# A nanobody against a DUF4258 domain-containing protein

The target was a DUF4258 domain-containing protein from Rubrobacteraceae.

Target sequence: MRKLRGMKITFLPHALEQMSKRGISEDEARAALEEADEEGAANLGRLYAQKRFGRRRIRVIYNQGADEAVVVSVMLRRREGGA

Starting nanobody, numbered sequentially along the chain: QVQLQESGGGLVAAGGSLRLSCAASGNTGSINDMGWYRQAPGKERELVASIFIYGFRSYADSVKGRFTISRDNAKNTVYLAMASLKPEDTAVYYCAAEVHRLSDDVDDFTEDSVYWGQGTQVTVSS

In silico complex, binder last:
Amino acid sequence: MRKLRGMKITFLPHALEQMSKRGISEDEARAALEEADEEGAANLGRLYAQKRFGRRRIRVIYNQGADEAVVVSVMLRRREGGA
Amino acid sequence: QVQLQESGGGLVAAGGSLRLSCAASGNTGSINDMGWYRQAPGKERELVASIFIYGFRSYADSVKGRFTISRDNAKNTVYLAMASLKPEDTAVYYCAAEVHRLSDDVDDFTEDSVYWGQGTQVTVSS
């Protein structure tokens, strides 16, 4: 498990669109990356980081570069139903 | 649904080149991510390269500098240009596409959002 402290975070246009549609702030997405409650492998060689914010869970899908994390997608779940 | 059709595999001598193609059809507007995996006999399937809808590319360390992934959005086609081929590149190469579906809160640890081609054999001789 690796913290992304001090690493640059770049949000691709798709991720920004999902955040806007779902009411997710950059601060929340950044916290999900930097202070994840859960993390692991996602599809196509990507990584995920997930954090609970009360009844909401925010999952960020990203690639880790040498000096940056590139966020490709952001997901929102409102109810605790599993991991 | 999305269908993926691979082509371009074959037999090539070490040091040679091949170009794989994967054409997507069906509901292609939902595809956000595409890539290539390969599986050699007796080995697990491994990611080779991926490309996101805005051109962001990733490569496995073993192919960096030799393979190039590219995408033609007008044709819904992804390509894998393979140069300086080695015998250890011998494998069945599979195209994969990740679709972001509308129900959206589905756990992405499943393979429900990933579509696969049938595979194309690449054989690199001695």
């Amino acid at each position: 498990m690796r913290k992304l402290r001090g690493m640059k975070i770049t949000f691709l246009p798709h991720a920004l669109e999902q955040m806007s549609k779902r009411g997710i702030s950059e601060d929340e997405a950044r916290a999900a990356l930097e202070e994840a409650d859960e993390e692991g492998a996602a599809n196509l060689g990507r990584l995920y980081a997930q954090k609970r914010f009360g009844r909401r869970r925010i999952r960020v899908i990203y690639n880790q570069g040498a000096d940056e994390a590139v966020v490709v997608s952001v997901m929102l779940r409102r109810r605790e139903g599993g991991a | 649904q999305v269908q993926l059709q691979e082509s371009g595999g074959g037999l090539v001598a070490a040091g040679g080149s091949l170009r794989l193609s994967c054409a997507a059809s069906g509901n292609t507007g939902s595809i956000n991510d595409m890539g290539w995996y390969r599986q050699a006999p007796g080995k697990e399937r491994e990611l080779v390269a991926s490309i996101f809808i805005y051109g962001f590319r990733s490569y496995a360390d073993s192919v960096k500098g030799r393979f190039t992934i590219s995408r033609d959005n007008a044709k819904n086609t992804v390509y894998l240009a393979m140069a300086s081929l080695k015998p250890e590149d011998t494998a069945v190469y599979y195209c994969a596409a990740e679709v972001h579906r509308l129900s959206d809160d589905v756990d992405d640890f499943t393979e429900d959002s990933v579509y696969w081609g049938q595979g194309t054999q690449v054989t690199v001789s001695s």

All structures and binding changes here were predicted by computer, and none was measured.

## CDR2 at the target's His14 helix

The binder swap Tyr54Asp, in CDR2, strengthened the modelled interaction and gave a new template, the design on which further swaps were made. Tyr54 had rested against the target's Pro13 and His14. Aspartate stayed against Pro13 and hydrogen-bonded to the His14 backbone, plausibly because a carboxylate suits the exposed amides at the start of a helix. The binder's Ser50 also gained a hydrogen bond to target Arg46, while its Asp104 lost a salt bridge to target Arg22.

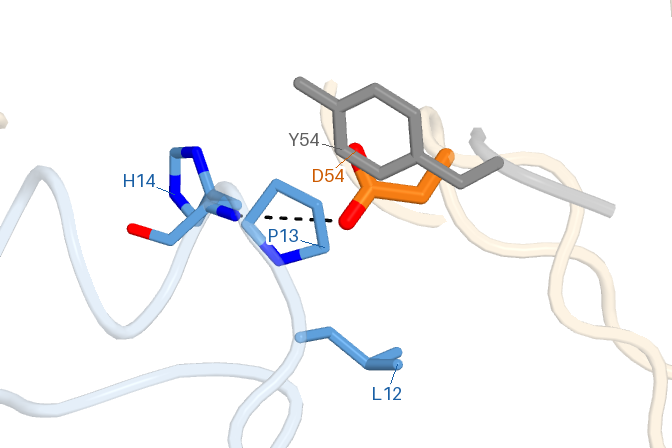
Tyr54Asp beside target Leu12, Pro13 and His14, with the old side chain gray, the new one orange and the target blue. In every panel, a dashed line is a polar contact in that particular model; the text counts only contacts that most of the models share.

## Contacts with the target's arginines

A variant combining Asp33Tyr in CDR1 with Ser103Leu in CDR3 underperformed in silico. Tyr33 still touched the target's Leu44 but could not reproduce the aspartate's salt bridge to Arg46, and position 103 lost its backbone hydrogen bond to target Arg22. The binder shifted, and its Glu98 paired with Arg46 instead, apparently without making up the loss.

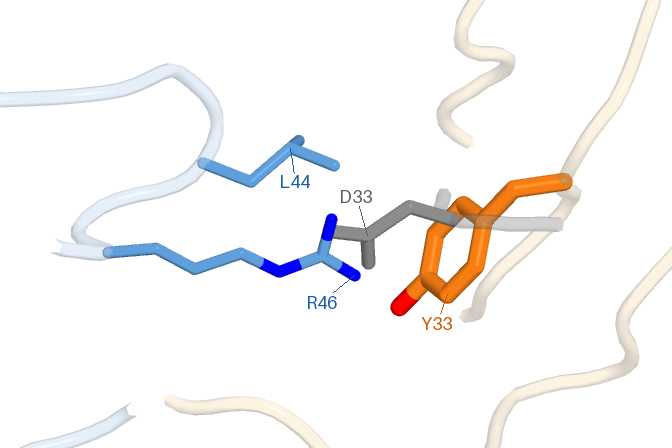
Asp33Tyr with target Leu44 and Arg46.

Asp107Ile, in CDR3, left the modelled interaction essentially unchanged and was not kept. Isoleucine preserved the contact with target Met75 but gave up a salt bridge to Arg22 and a hydrogen bond to the Leu76 backbone. Those bonds may have been worth little, or were offset as the binder's Phe109 reached target Gln50.

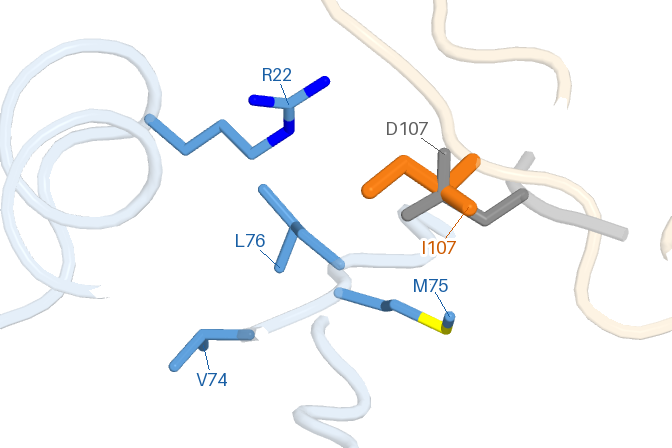
Asp107Ile among target Arg22, Met75 and Leu76.

With Ser50Leu in CDR2 and Glu111Ile in CDR3, the modelled interaction became far weaker. No reliable binding arrangement emerged. Ser50 had hydrogen-bonded to target Arg46, whereas Glu111 had no lasting contact, so suspicion fell on the bulkier, nonpolar residue at 50, though it was not tested alone.

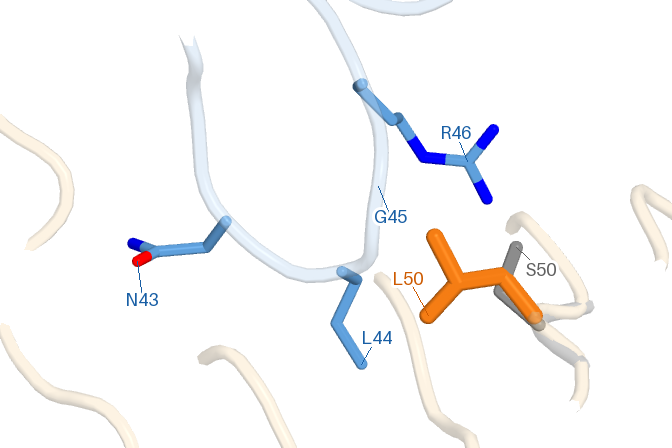
Ser50Leu, overlaid on the earlier design's pose, near target Leu44, Gly45 and Arg46.

The CDR3 pair Ser103Asp and Phe109Gln underperformed the template in silico. Phe109 had lain against the target's Arg59, Met75 and Arg77, while glutamine only grazed Arg77. Asp103 lost the backbone bond to target Arg22, and the binder moved. An aromatic face suits methionine and the flat ends of arginines, so losing the ring may have contributed.

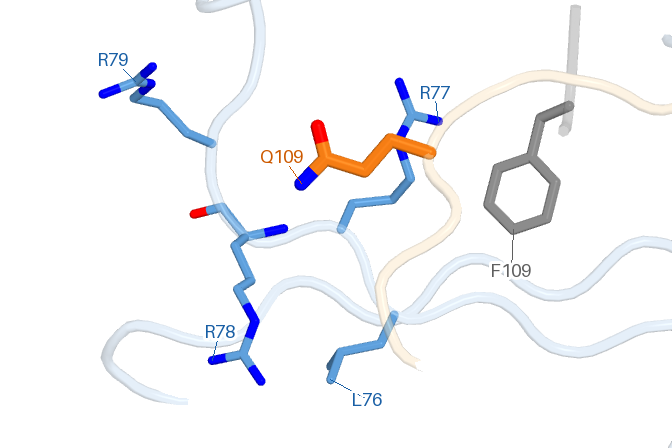
Phe109Gln near target Leu76, Arg77 and Arg78, with the old binder overlaid on the new pose.

## CDR2 and its neighbouring loops

Phe52Leu, alone in CDR2, weakened the modelled interaction. The ring had spanned the target's His14 and Val72; leucine kept Val72 but touched Arg46 in place of His14. The binder also lost the hydrogen bonds from Ser50 to target Arg46 and from Asp54 to the His14 backbone. The ring thus seemed to help seat its neighbours, which hydrophobicity alone could not do.

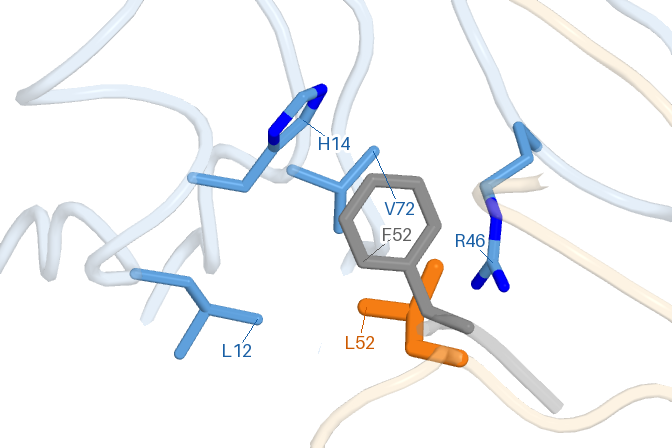
Phe52Leu among target His14, Arg46 and Val72.

Asp33Phe, Phe52Ile and the CDR3 swap Arg101Lys together underperformed by a wide margin in silico. The complex could not be modelled with confidence. Arg101 had made no persistent contact, so the likelier causes were removal of the charge facing target Arg46 and of the ring against His14 and Val72.

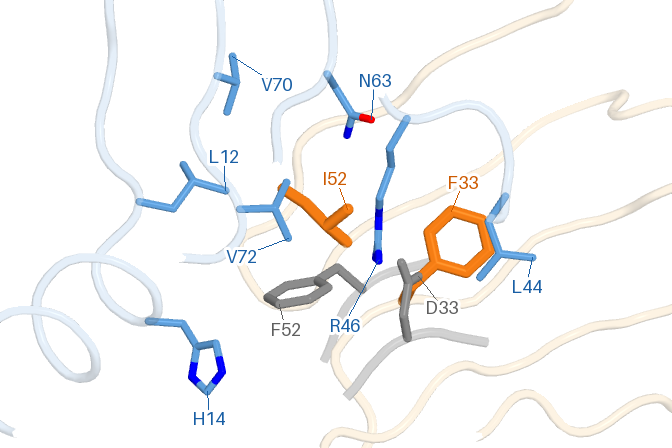
Phe52Ile and Asp33Phe with target His14, Leu44, Arg46 and Val72.

The modelled interaction also weakened with Ile51Leu in CDR2 and Ser103Gly in CDR3. Ile51 had only brushed target Arg46, and leucine made no lasting contact. Gly103 skimmed target Lys21 and Arg22 without the former backbone bond. The binder's Ser50 lost its bond to Arg46 and its Phe52 left His14, suggesting that the effect spread beyond the swapped sites.

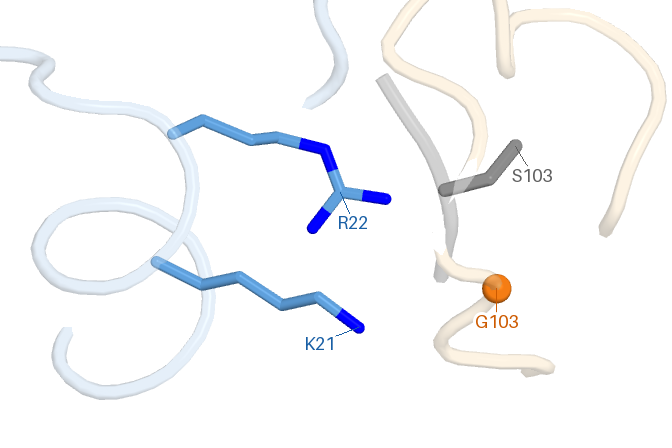
Ser103Gly beside target Lys21 and Arg22.

A variant carrying Asp54Ile, Asp107Leu and Phe109Val fell short of the template in silico. Ile54 touched target Leu12 but gave up Pro13 and the His14 backbone bond. Leu107 lost its predecessor's links to target Arg22, Met75 and Leu76, and Val109 kept Arg77 but not Arg59 or Met75. Since isoleucine had been tolerated at 107, positions 54 and 109 were the more plausible sources of the decline.

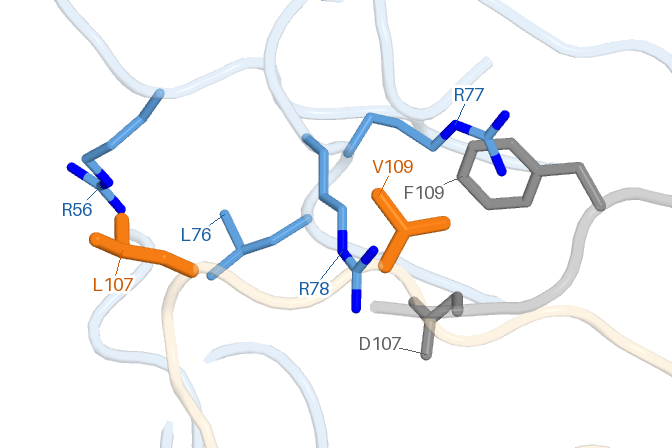
Asp107Leu and Phe109Val near target Leu76, Arg77 and Arg78, with the old binder overlaid on the new pose.

## The target's strands and the Leu44 loop

Phe56Tyr and Ser58Asn in CDR2, with Val114Leu in CDR3, outperformed the template in silico, and all were carried forward. Tyr56 retained the target's Leu12, Asn63 and Val70 and added Val72. Asn58 settled against target Asn63, which serine had scarcely reached, and Leu114 extended from target Asn43 to Leu44. The binder's Ser50 also engaged Leu44 and its backbone. Each new side chain was a little larger, suggesting a fuller fit, but none could be credited separately.

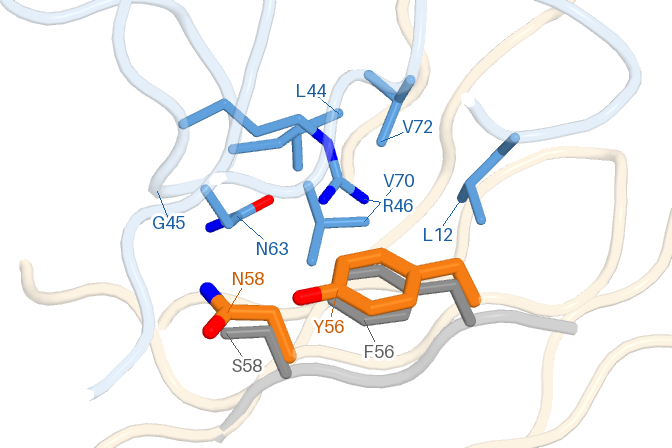
Phe56Tyr and Ser58Asn with target Leu12, Asn63, Val70 and Val72.

## CDR3 along the target's helix

Leu102Tyr with Asp108Arg made the modelled interaction stronger, and this variant became the template. Leu102 had lacked a stable contact. Tyrosine lay against the target's His14, Gln18, Arg22 and Met75 and hydrogen-bonded to His14 and Ser73, as suits a ring tipped with a hydroxyl. Position 108 went from a glancing touch on target Arg77 to no lasting contact, making Tyr102 the probable, though unproven, contributor.

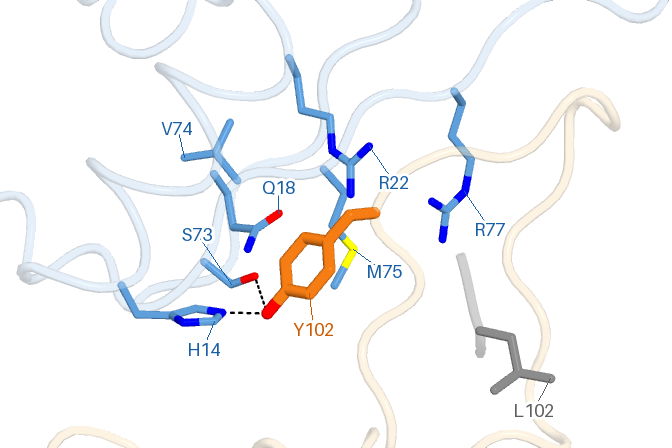
Leu102Tyr among target His14, Gln18, Arg22, Ser73 and Met75, with the old binder overlaid on the new pose.

Glu98Lys, Arg101Gln and Asp107Tyr, all in CDR3, underperformed in silico. Glu98 had hydrogen-bonded to target Asn43, whereas lysine merely grazed Leu44 and brought positive charge to an arginine-rich surface. Position 101 remained unengaged. Tyr107 gained a backbone bond to target Arg77, where Asp107 by then had no steady partner, but the binder's Tyr102 lost target His14 and Gln18. These losses apparently outweighed the gain.

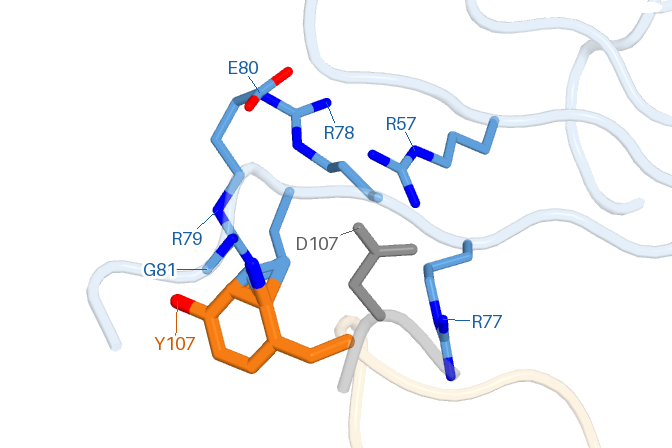
Asp107Tyr near target Arg57, Arg77 and Arg78.

## The binder residues around target Arg46

Ile51Leu, this time alone, made the modelled interaction far weaker. Its own contacts did not explain this, since only a faint touch on target Arg46 disappeared. The binder shifted, however, parting its Ser50 from Arg46, its Asp33 from target Leu44 and its Leu47 from target Gly45. The branched shape of isoleucine may have supported CDR2 from within.

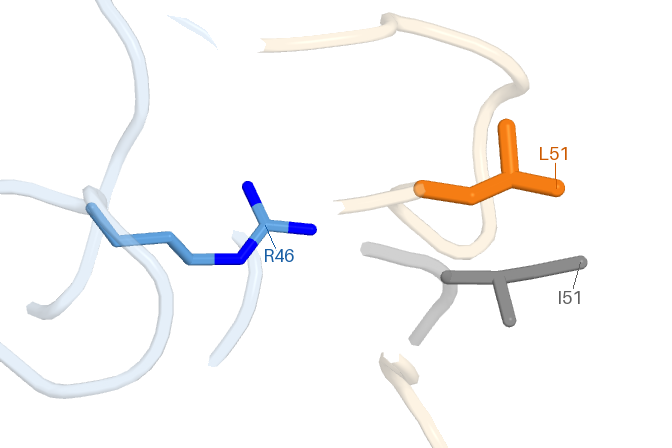
Ile51Leu with target Arg46.

The CDR2 swaps Ser50Asp and Ile53Tyr underperformed severely in silico. No dependable complex was predicted. In the template, Ser50 had bonded to target Arg46 and the Leu44 backbone, and Ile53 had leaned on target His14. Aspartate might seem a natural partner for Arg46, but it may have fitted poorly in so close a space. The larger Tyr53 could also have been responsible.

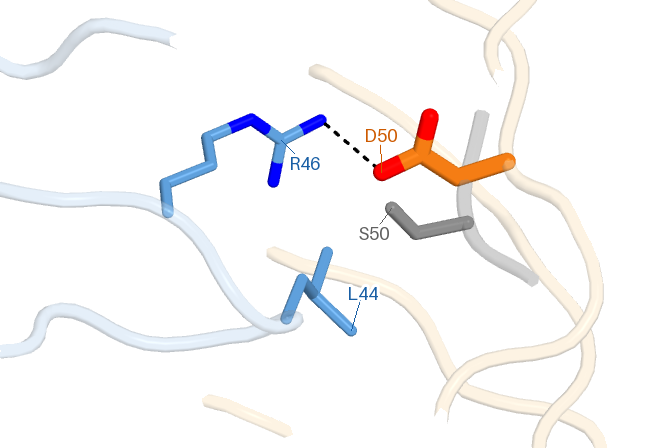
Ser50Asp beside target Leu44 and Arg46.

Combining Asp33Tyr with Ser50Val sharply weakened the modelled interaction. Again the binder found no convincing placement. These swaps removed both the salt bridge and the hydroxyl that had held target Arg46, probably leaving its charge poorly satisfied.

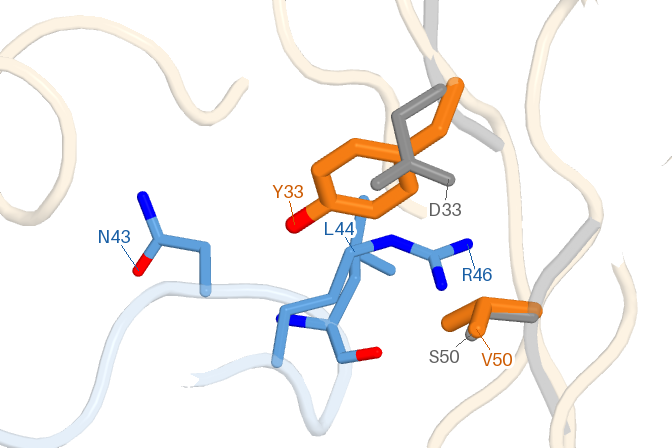
Asp33Tyr and Ser50Val, overlaid on the earlier design's pose, near target Asn43, Leu44 and Arg46.

## CDR3 and the target's Met75 to Arg78 segment

Phe109Tyr with Asp112Glu outperformed the template in silico, and both swaps were kept. The pose changed, moving the ring at 109 from target Arg59 and Met75 to Leu76, Arg77 and Arg78. Asp112 had lacked a steady partner; the longer glutamate touched target Met75 and formed a salt bridge with Arg77. The binder's Thr110 paired backbone to backbone with target Leu76. This grip along the strand seemed to outweigh Tyr102's loss of target His14.

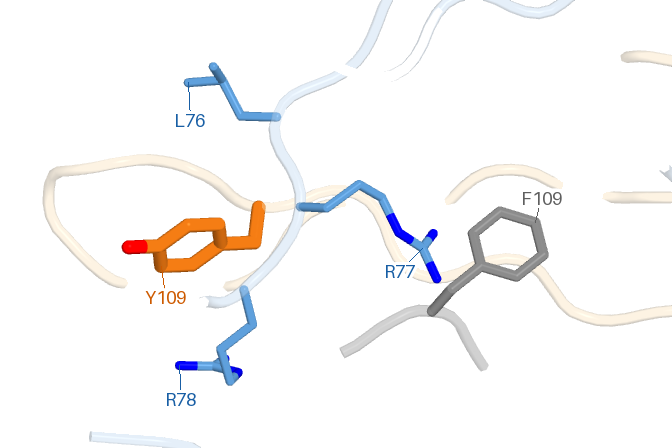
Phe109Tyr with target Leu76, Arg77 and Arg78, with the old binder overlaid on the new pose.

## The whole interface

That variant was the best overall, with a confidently modelled interface and a far stronger predicted interaction than the starting nanobody. It carried Tyr54Asp, Phe56Tyr, Ser58Asn, Leu102Tyr, Asp108Arg, Phe109Tyr, Asp112Glu and Val114Leu.

Final sequence: QVQLQESGGGLVAAGGSLRLSCAASGNTGSINDMGWYRQAPGKERELVASIFIDGYRNYADSVKGRFTISRDNAKNTVYLAMASLKPEDTAVYYCAAEVHRYSDDVDRYTEESLYWGQGTQVTVSS

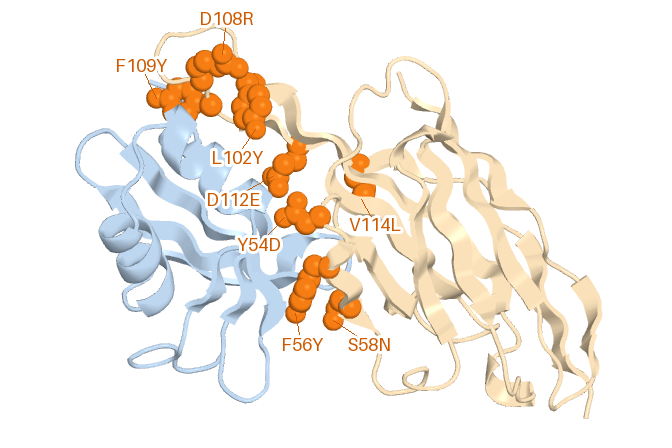
The final complex, with the target pale blue, the binder pale orange and side chains that differ from the start as orange spheres.

The predictions favored a binder that held the target's Leu44 and Arg46 with an acidic Asp33 and a small, hydroxyl-bearing Ser50, flanked by framework Tyr37 and Leu47. In CDR2 they favored isoleucine at 51, an aromatic ring at 52 against target His14 and Val72, and aspartate at 54 for the His14 backbone. The binder's Tyr56 and Asn58 covered the target strands around Asn63 and Val70.

In CDR3, the favored designs had Glu98 and Leu114 at target Asn43, Tyr102 against Gln18 and Arg22, and an aromatic 109 and acidic 112 at Arg77. These preferences came from combined swaps and were less certain. Arg108 ended up near the like charge of target Arg22 and had no demonstrated benefit.

The predictions argued against leucine at binder position 51 or 52. With less certainty, they also disfavored enlarging Ser50, replacing Asp33 with a ring, reversing the charge at 98 or removing the ring at 109.